# Changing a minibinder against XTP/dITP diphosphatase

The target is XTP/dITP diphosphatase from Candidatus Altarchaeota.

Target sequence: MELKFATSNPHKVSEANQVGRKYGIEFVQLEQDYPEIRDEDVRMVARAGAAYVFNIIREPVIVEDTGLFIEGLGGFPGSYSAFVFNKIENQGILGLMQGAGDRKAEFISAIGYCDIDGVQIFDGAVRGSIGTEITGTAGFGYDSIFIPDGHEKTFGENPKLKAEVSHRMKAFDKFCKFIAECWD

Starting binder sequence: HRKLTVAEKRKRLIQRAEGLIRFANFRKENDFIDDENFDEAMKILNETLEFIKNVSDEKLAKVAKDIAEFLFRIFIYLADIYQKKKKEQQ

Predicted structure:
Amino acid sequence: MELKFATSNPHKVSEANQVGRKYGIEFVQLEQDYPEIRDEDVRMVARAGAAYVFNIIREPVIVEDTGLFIEGLGGFPGSYSAFVFNKIENQGILGLMQGAGDRKAEFISAIGYCDIDGVQIFDGAVRGSIGTEITGTAGFGYDSIFIPDGHEKTFGENPKLKAEVSHRMKAFDKFCKFIAECWD
Amino acid sequence: HRKLTVAEKRKRLIQRAEGLIRFANFRKENDFIDDENFDEAMKILNETLEFIKNVSDEKLAKVAKDIAEFLFRIFIYLADIYQKKKKEQQ
Repeated sequence: MELKFATSNPHKVSEANQVGRKYGIEFVQLEQDYPEIRDEDVRMVARAGAAYVFNIIREPVIVEDTGLFIEGLGGFPGSYSAFVFNKIENQGILGLMQGAGDRKAEFISAIGYCDIDGVQIFDGAVRGSIGTEITGTAGFGYDSIFIPDGHEKTFGENPKLKAEVSHRMKAFDKFCKFIAECWD
Repeated sequence: HRKLTVAEKRKRLIQRAEGLIRFANFRKENDFIDDENFDEAMKILNETLEFIKNVSDEKLAKVAKDIAEFLFRIFIYLADIYQKKKKEQQ
């Protein structure tokens, strides 16, 4: 079974398919642009994106929005995480964190699914901290500075761990269970 | 997500403003922002930080979202100055 995933990020599709395979779901990248609304809640951004793409393609579709919420930066970059990464990358985040006291952070992923019945939201989260340097080369985005709670290495240093505990894997597991139950 | 108290909103806005001050200093120390743009950014950021610290809870509750948007626009300004200056040096 194939389902369209509207994203310009092939890493997101690869991670989605790691989950989808055990449910008989294949996510197919759809290169459909859509506006990302300015909202601090990743769920609201994903909801708006899913509805927008569905209105264009008229087929069941998902989008995914991820935020990195850093306590010492008052939740920044939050739902603007992709935009901020494109502007300043990991080194820029470390610059913002220089001298900050609280390095606690949380990744939150929100999946927006839209079909003829409307939009549904599925989310997942992982708590951790921002490291003091860029380490590891696996993954993408903020993975090389995010250290999940209970561990010593970044997602960039430990891709196997990311595949087990990440915010996106949790969100996709919820979504795939929902879809599998609907198709039974 | 749970709703934030006014005290939590104030703390988060302070942290964002302080982060931008650190970011501006980092850019200045690495010659990515000139003195005029740096002085302007620091003036605006310090004024905004003092406003956030001193505004009443009632008024902060009404304007917190506007302040967050304003701080984000300052972030864009600082990030874009760096990119423009690099292009001009080529």

All structures and outcomes here are a model's predictions, plausible but unconfirmed by measurement.

## Step 1: Phe26Trp

Q: What does Phe26Trp do in the binder's first helix?

A: The design ranks better. Phenylalanine only grazes the target's Gln98, whereas tryptophan lies against Gln91, Gly92 and Gly95. Glycines leave the target helix's backbone exposed, and the broader ring probably covers it better in this design. The change is kept.

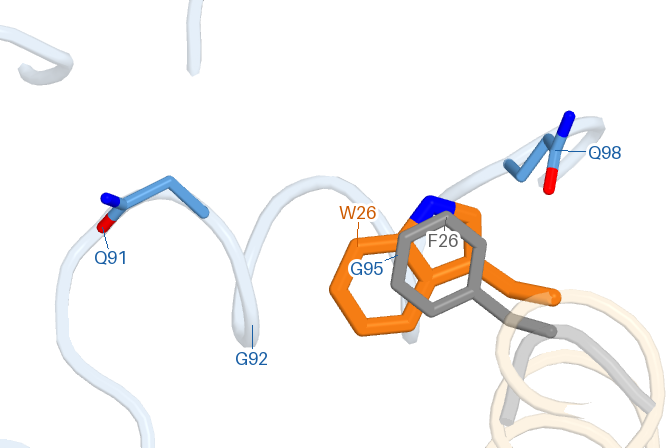
Phe26Trp near target Gln91, Gly92, Gly95 and Gln98, with the old side chain gray, the new one orange and the target's residues blue. Throughout, dashed lines are the polar contacts of just the one model drawn; some don't hold up in repeat predictions, and the text doesn't count them.

## Step 2: Arg16Leu

Q: How does Arg16Leu, also in helix 1, fare?

A: Predicted affinity is higher. Arginine forms a salt bridge with the target's Glu40 and a hydrogen bond to the Gly74 backbone. Leucine gives up both and rests on the target's Phe76, while binder Arg22 loses its bond to the Gln98 backbone. Burying nonpolar surface apparently outweighs these polar links, for which water competes. Leu16 carries forward.

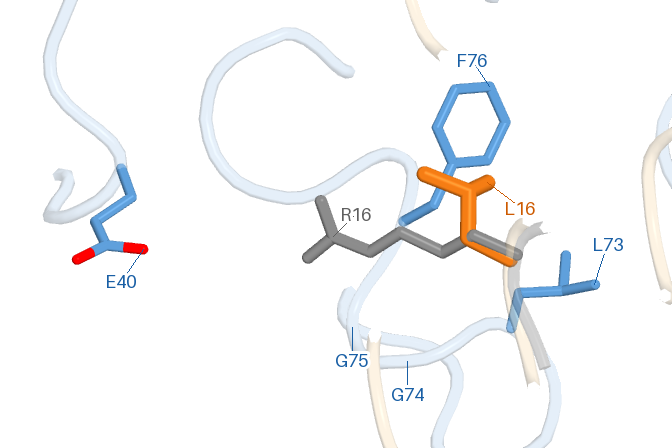
Arg16Leu beside target Glu40, Gly74 and Phe76.

## Step 3: His1Gly/Trp26Phe/Phe72Leu

Q: What follows from His1Gly/Trp26Phe/Phe72Leu?

A: It ranks far worse and is dropped. The model cannot place this binder reliably, so its contacts are unknown. Beforehand, His1 brushes the target's Asp41, Trp26 covers Gln91 and Gly95, and Phe72, in helix 3, meets the target's Phe76, Tyr80 and Phe83. All three side chains shrink, and this step cannot apportion the blame.

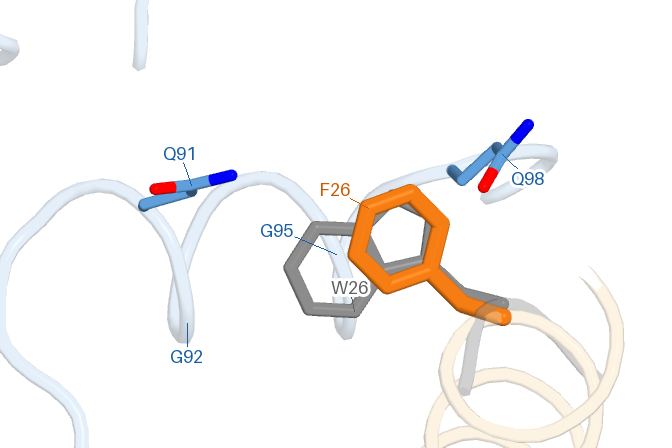
Trp26Phe with target Gln91, Gly92, Gly95 and Gln98.

## Step 4: Gln15Leu/Arg27His/Phe75Met

Q: How does Gln15Leu/Arg27His/Phe75Met compare with the best design so far?

A: It ranks better and takes over. Leu15 keeps glutamine's contacts with the target's Gly72, Leu73 and Gly74 loop, without the hydrogen bond to the Glu71 backbone. His27 loses arginine's faint contact with the target. Met75, in helix 3, retains the target's Phe76 but leaves Val84 and Ile88. Meanwhile, binder Phe72 gains Val84 and Phe23 gains Gly95. Leucine plausibly suits that loop's nonpolar surface, but no single change can be credited.

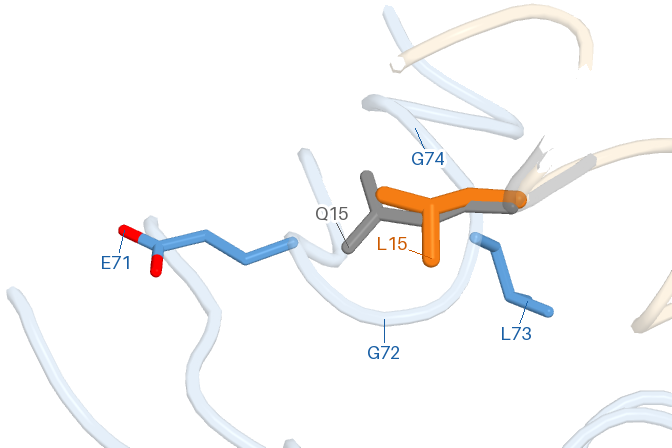
Gln15Leu against target Glu71, Gly72, Leu73 and Gly74.

## Step 5: His1Tyr/Glu29Met/Phe72Lys

Q: What is the effect of His1Tyr/Glu29Met/Phe72Lys?

A: Predicted affinity is much lower, and the changes are discarded. Tyr1 loses histidine's hydrogen bond to the target's Asp41, and Met29 replaces a hydrogen bond to Gln98 with simple contact. Lys72 abandons the target's Phe76, Tyr80, Phe83 and Val84 and brings a positive charge near Arg38. Lost aromatic packing plus repulsion is a likely cause, though the other changes may contribute.

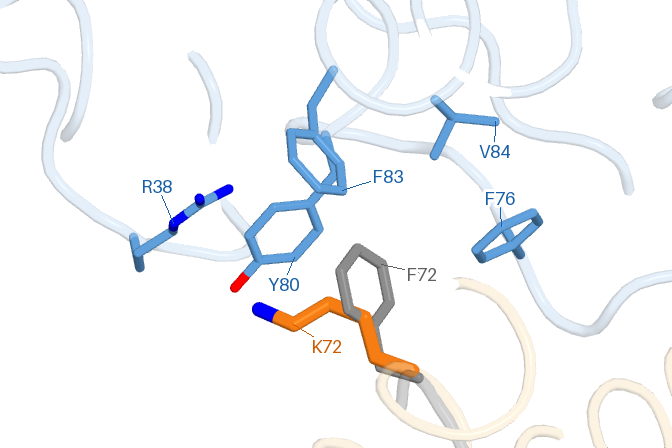
Phe72Lys among target Arg38, Phe76, Tyr80, Phe83 and Val84.

## Step 6: Phe72Leu

Q: What does Phe72Leu do alone?

A: The result ranks worse, so Phe72 stays. Phenylalanine nestles among the target's Phe76, Tyr80, Phe83 and Val84, while leucine just skims Phe76. Binder Leu15 also loses Gly72, and Tyr82 loses Ile88. Being hydrophobic seems insufficient here: this aromatic cluster probably needs a ring's reach and flat shape.

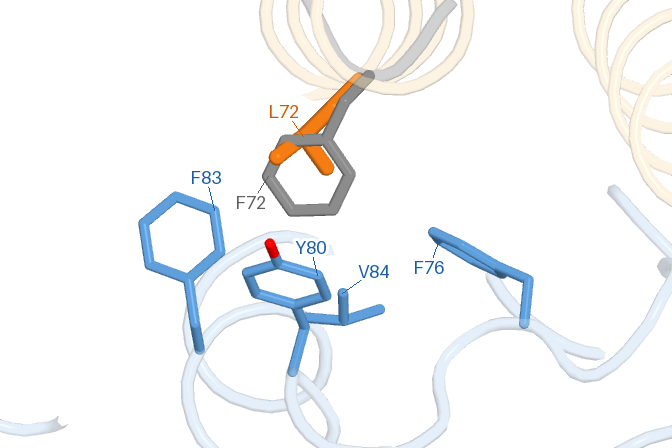
Phe72Leu with target Phe76, Tyr80, Phe83 and Val84.

## Step 7: Arg22Ser/His27Gln/Phe32Tyr/Met75Phe

Q: Where does Arg22Ser/His27Gln/Phe32Tyr/Met75Phe rank?

A: It ranks better, becoming the best design so far. In helix 1, Arg22 bonds to the target's Leu96 backbone and touches Ala100; the short serine bonds to the Gln98 backbone instead. Restored Phe75 again spans the target's Phe76, Val84 and Ile88. Binder Trp26 gains Gln98, while Phe23 loses Gly95 and Phe72 loses Val84. Positions 27 and 32 make no lasting target contact before or after, so Ser22 and Phe75 are the likelier contributors, although neither is isolated.

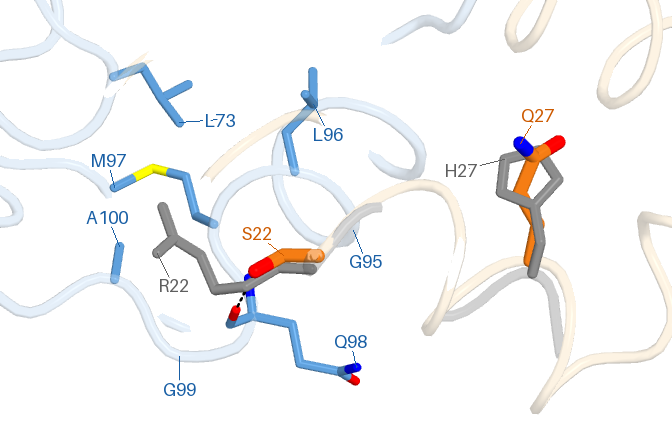
Arg22Ser and His27Gln, with target residues including Leu96, Gln98 and Ala100.

## Step 8: Arg12His/Ser22Tyr/Phe75Trp/Ile76Met

Q: What happens with Arg12His/Ser22Tyr/Phe75Trp/Ile76Met?

A: This combination ranks far worse and is set aside. No dependable arrangement of the complex emerges. The changes affect Arg12 against the target's Gly74, Ser22 at the Gln98 backbone, Phe75 in its hydrophobic patch and Ile76 against Phe83. Bulkier side chains at 22 and 75 might crowd the interface, but that is conjecture.

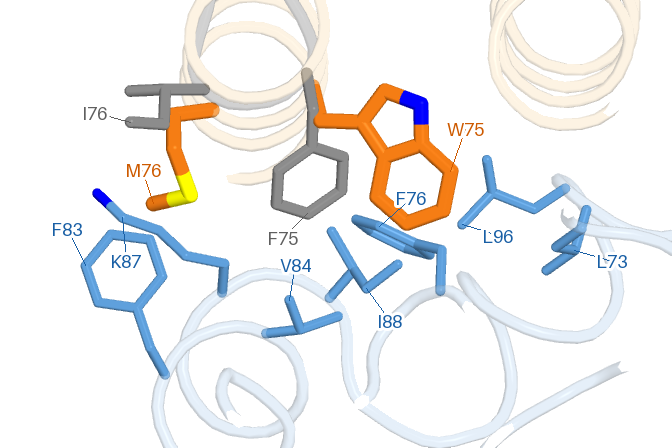
Phe75Trp and Ile76Met overlaid on the earlier design's pose, near target Phe76, Phe83, Val84 and Ile88.

## Step 9: Leu15Thr/Ser22Asn/Phe72Tyr/Asp80Trp

Q: How does the binder respond to Leu15Thr/Ser22Asn/Phe72Tyr/Asp80Trp?

A: Its predicted affinity is lower, and nothing carries forward. Thr15 touches the same loop residues as leucine, and Asn22 preserves the bond to the target's Gln98 backbone. Tyr72 keeps the target's Tyr80 and Phe83 but loses Phe76. Trp80, in helix 3, forfeits aspartate's salt bridge with Lys87 and finds no stable partner. Binder Gln83 also loses its bond to the Asn86 backbone. These helix 3 losses may together explain the decline.

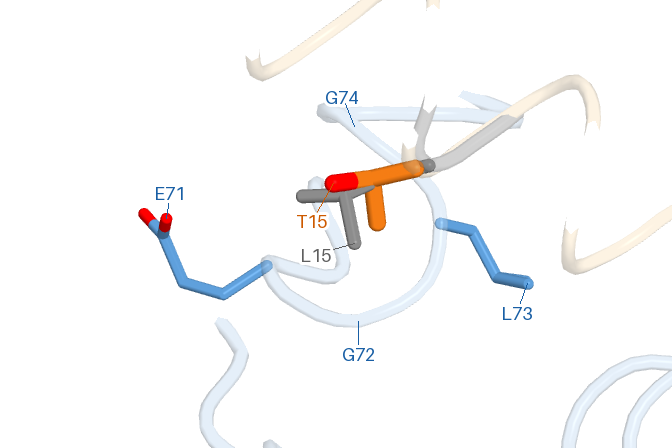
Leu15Thr beside target Glu71, Gly72, Leu73 and Gly74.

## Step 10: Trp26Phe

Q: What does Trp26Phe do by itself?

A: The ranking is about the same, and Trp26 remains. Phenylalanine now reaches the same target residues as tryptophan, Gln91, Gly95 and Gln98, though binder Gln83 loses its bond to the Lys87 backbone. Tryptophan's advantage in step 1 seems to depend on its surroundings: here either ring can cover the patch.

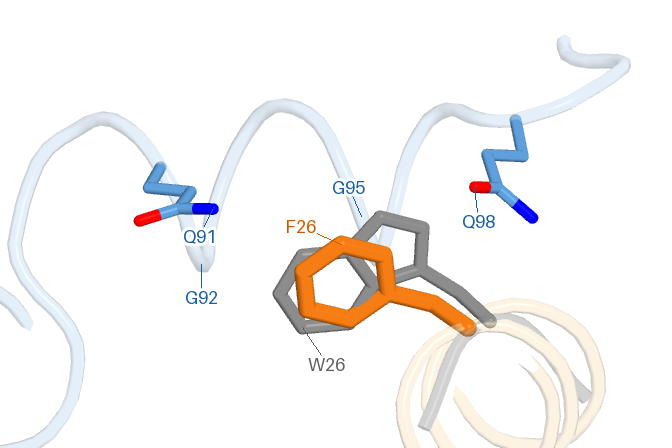
Trp26Phe near target Gln91, Gly92, Gly95 and Gln98.

## Step 11: Glu29Asp

Q: What comes of Glu29Asp in helix 1?

A: Predicted affinity is essentially unchanged, so Glu29 stays. Glutamate hydrogen-bonds to the target's Gln98, which aspartate, one carbon shorter, hardly reaches. That bond appears to add little.

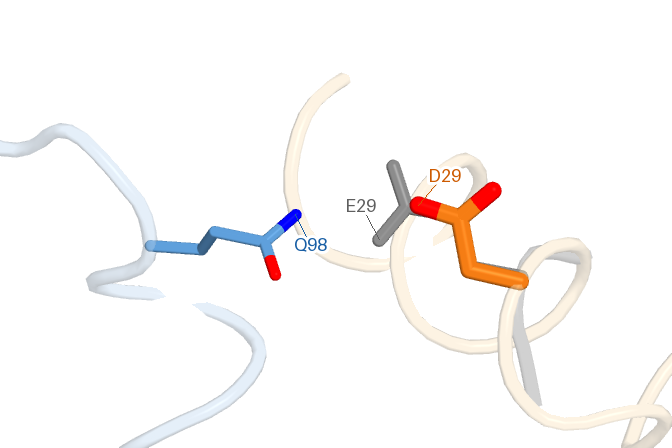
Glu29Asp next to target Gln98.

## Step 12: Leu15Glu/Ser22Asn/Phe75Ala

Q: How does Leu15Glu/Ser22Asn/Phe75Ala fare?

A: The variant ranks far worse and is not kept. The binder shifts on the target. Glu15 only skirts the loop that leucine covers, bringing a negative charge toward the target's Glu71, and Asn22 bonds to the Gly99 backbone instead of Gln98. Ala75 touches the target's Phe76 and Leu96 but loses Val84 and Ile88. Binder Phe23 slips off Ile88 and Gly92, and Trp26 off Gln91. New contacts, including a salt bridge from binder Lys9 to Glu40, apparently cannot replace the lost hydrophobic packing.

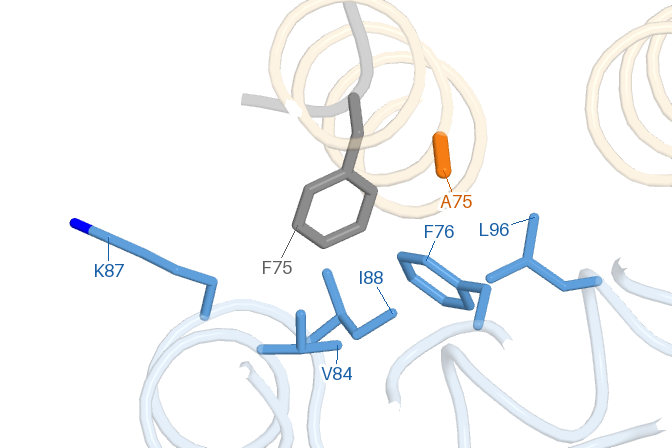
Phe75Ala among target Phe76, Val84, Ile88 and Leu96.

## Step 13: Trp26Ala/Glu29Tyr/Ala79Gln/Gln83Trp

Q: What results from Trp26Ala/Glu29Tyr/Ala79Gln/Gln83Trp?

A: Predicted affinity is far lower, and the changes are dropped. The model finds no convincing placement. Alanine removes the ring over the target's Gln91, Gly95 and Gln98, and tyrosine replaces Glu29 beside Gln98. In helix 3, larger residues replace Ala79, which sits against the target's Lys87, and Gln83, which bonds to the Asn86 and Lys87 backbone. Lost coverage and crowding are both possible causes.

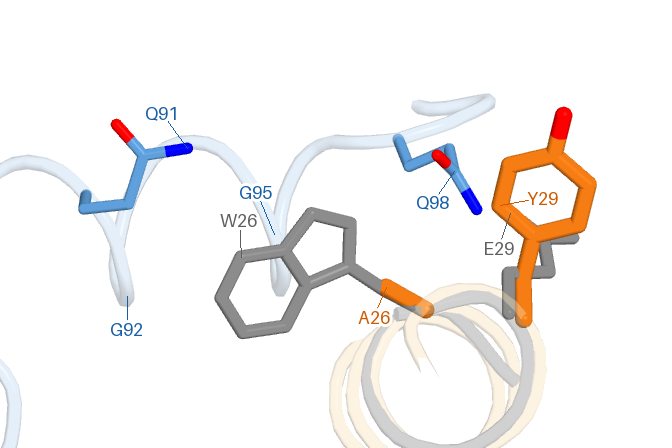
Trp26Ala and Glu29Tyr overlaid on the earlier design's pose, near target Gln91, Gly95 and Gln98.

## Step 14: Leu16Gln/Phe75Val/Ile76Lys/Tyr82Arg

Q: Where does Leu16Gln/Phe75Val/Ile76Lys/Tyr82Arg rank?

A: It ranks far worse, leaving the best design so far in place. Val75 retains only the target's Phe76, and Lys76 trades contact with Phe83 for a position near the like-charged Lys87. Gln16 adds a hydrogen bond to the target's Gly74 backbone, and Arg82 swaps tyrosine's packing against Ile88 for bonds to that residue's backbone and to Gln91. Yet the binder moves: Ser22 and Glu29 lose Gln98, and Phe72 loses the target's Phe76. The new hydrogen bonds seem poor compensation for thinner packing and repulsion.

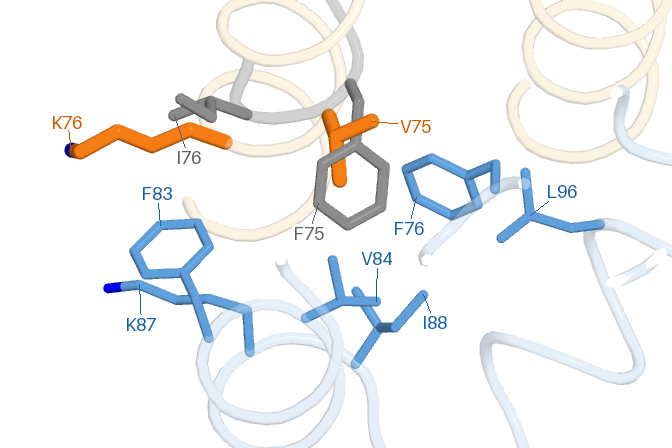
Phe75Val and Ile76Lys with target Phe76, Phe83, Val84, Lys87 and Ile88.

## Step 15: Leu16Trp/Phe23Trp/Ile76Met

Q: What does Leu16Trp/Phe23Trp/Ile76Met do?

A: Predicted affinity is much lower, so the variant is discarded. Trp16 still meets the target's Phe76. Trp23, in helix 1, keeps Ile88 and Leu96 while exchanging Gly92 for Gly95, and Met76 adds Lys87 to Phe83. Elsewhere, binder Leu15 loses Gly72 and Leu73, and Gln83 its bond to the Asn86 backbone. The larger rings may push neighbors away, but the contacts do not fully explain so large a drop.

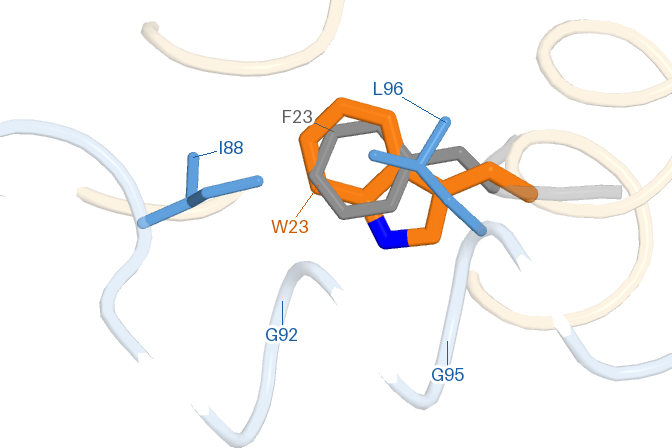
Phe23Trp against target Ile88, Gly92, Gly95 and Leu96.

## Step 16: Phe23Leu

Q: What is the effect of Phe23Leu?

A: The two designs rank about equally, and Phe23 is retained. Leucine keeps the target's Leu96 but loses Ile88 and Gly92, while binder His1 gains a hydrogen bond to Arg43. The contacts do not show clearly why the smaller side chain costs so little.

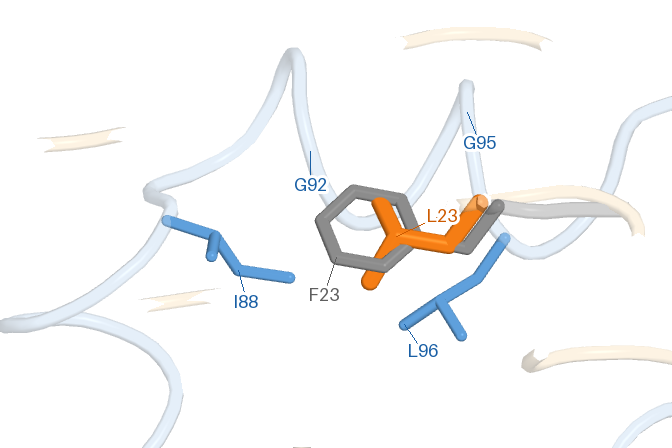
Phe23Leu with target Ile88, Gly92, Gly95 and Leu96.

## What this target wants from a binder

The best design overall comes from step 7. It ranks far better than the start, and the model is confident of its interface. It carries Gln15Leu/Arg16Leu/Arg22Ser/Phe26Trp/Arg27Gln/Phe32Tyr.

Final binder sequence: HRKLTVAEKRKRLILLAEGLISFANWQKENDYIDDENFDEAMKILNETLEFIKNVSDEKLAKVAKDIAEFLFRIFIYLADIYQKKKKEQQ

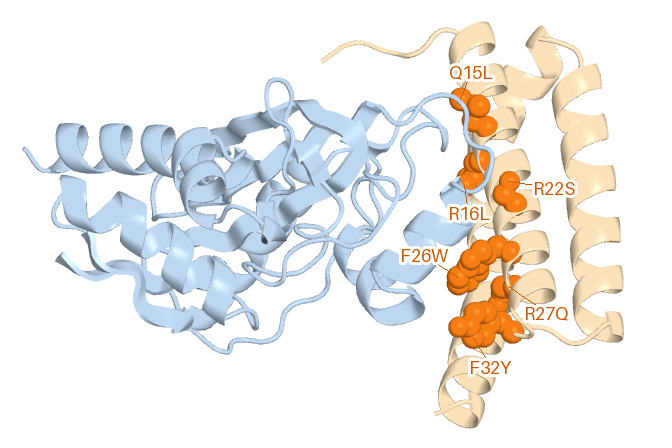
The whole final complex, with the target pale blue, the binder pale orange and side chains that differ from the start shown as orange spheres.

The predictions favor a hydrophobic face built from binder helices 1 and 3. Phenylalanine at 72 suits the target's Phe76, Tyr80 and Phe83, and leucine at 16 beats arginine despite giving up a salt bridge. Position 26 takes tryptophan or, in the final setting, phenylalanine, while 23 accepts phenylalanine or leucine.

Evidence from combined changes favors leucine at 15 against the target's Gly72 to Gly74 loop, serine at 22 by the Gln98 backbone, and isoleucine at 76 against Phe83. At 75, phenylalanine spans the target's Phe76, Val84 and Ile88, though methionine also appears in an improved design. Binder Asp80, Gln83 and Lys86 supply polar links to the target's Lys87, Asn86 and Glu89, whereas Glu29's hydrogen bond seems dispensable.

The predictions argue against shrinking Phe72. Less directly, they warn against small residues at 26 or 75, tryptophan at 16, 23 or 75, glutamate at 15, and lysine at 72 or 76, where it approaches the target's positively charged Arg38 or Lys87.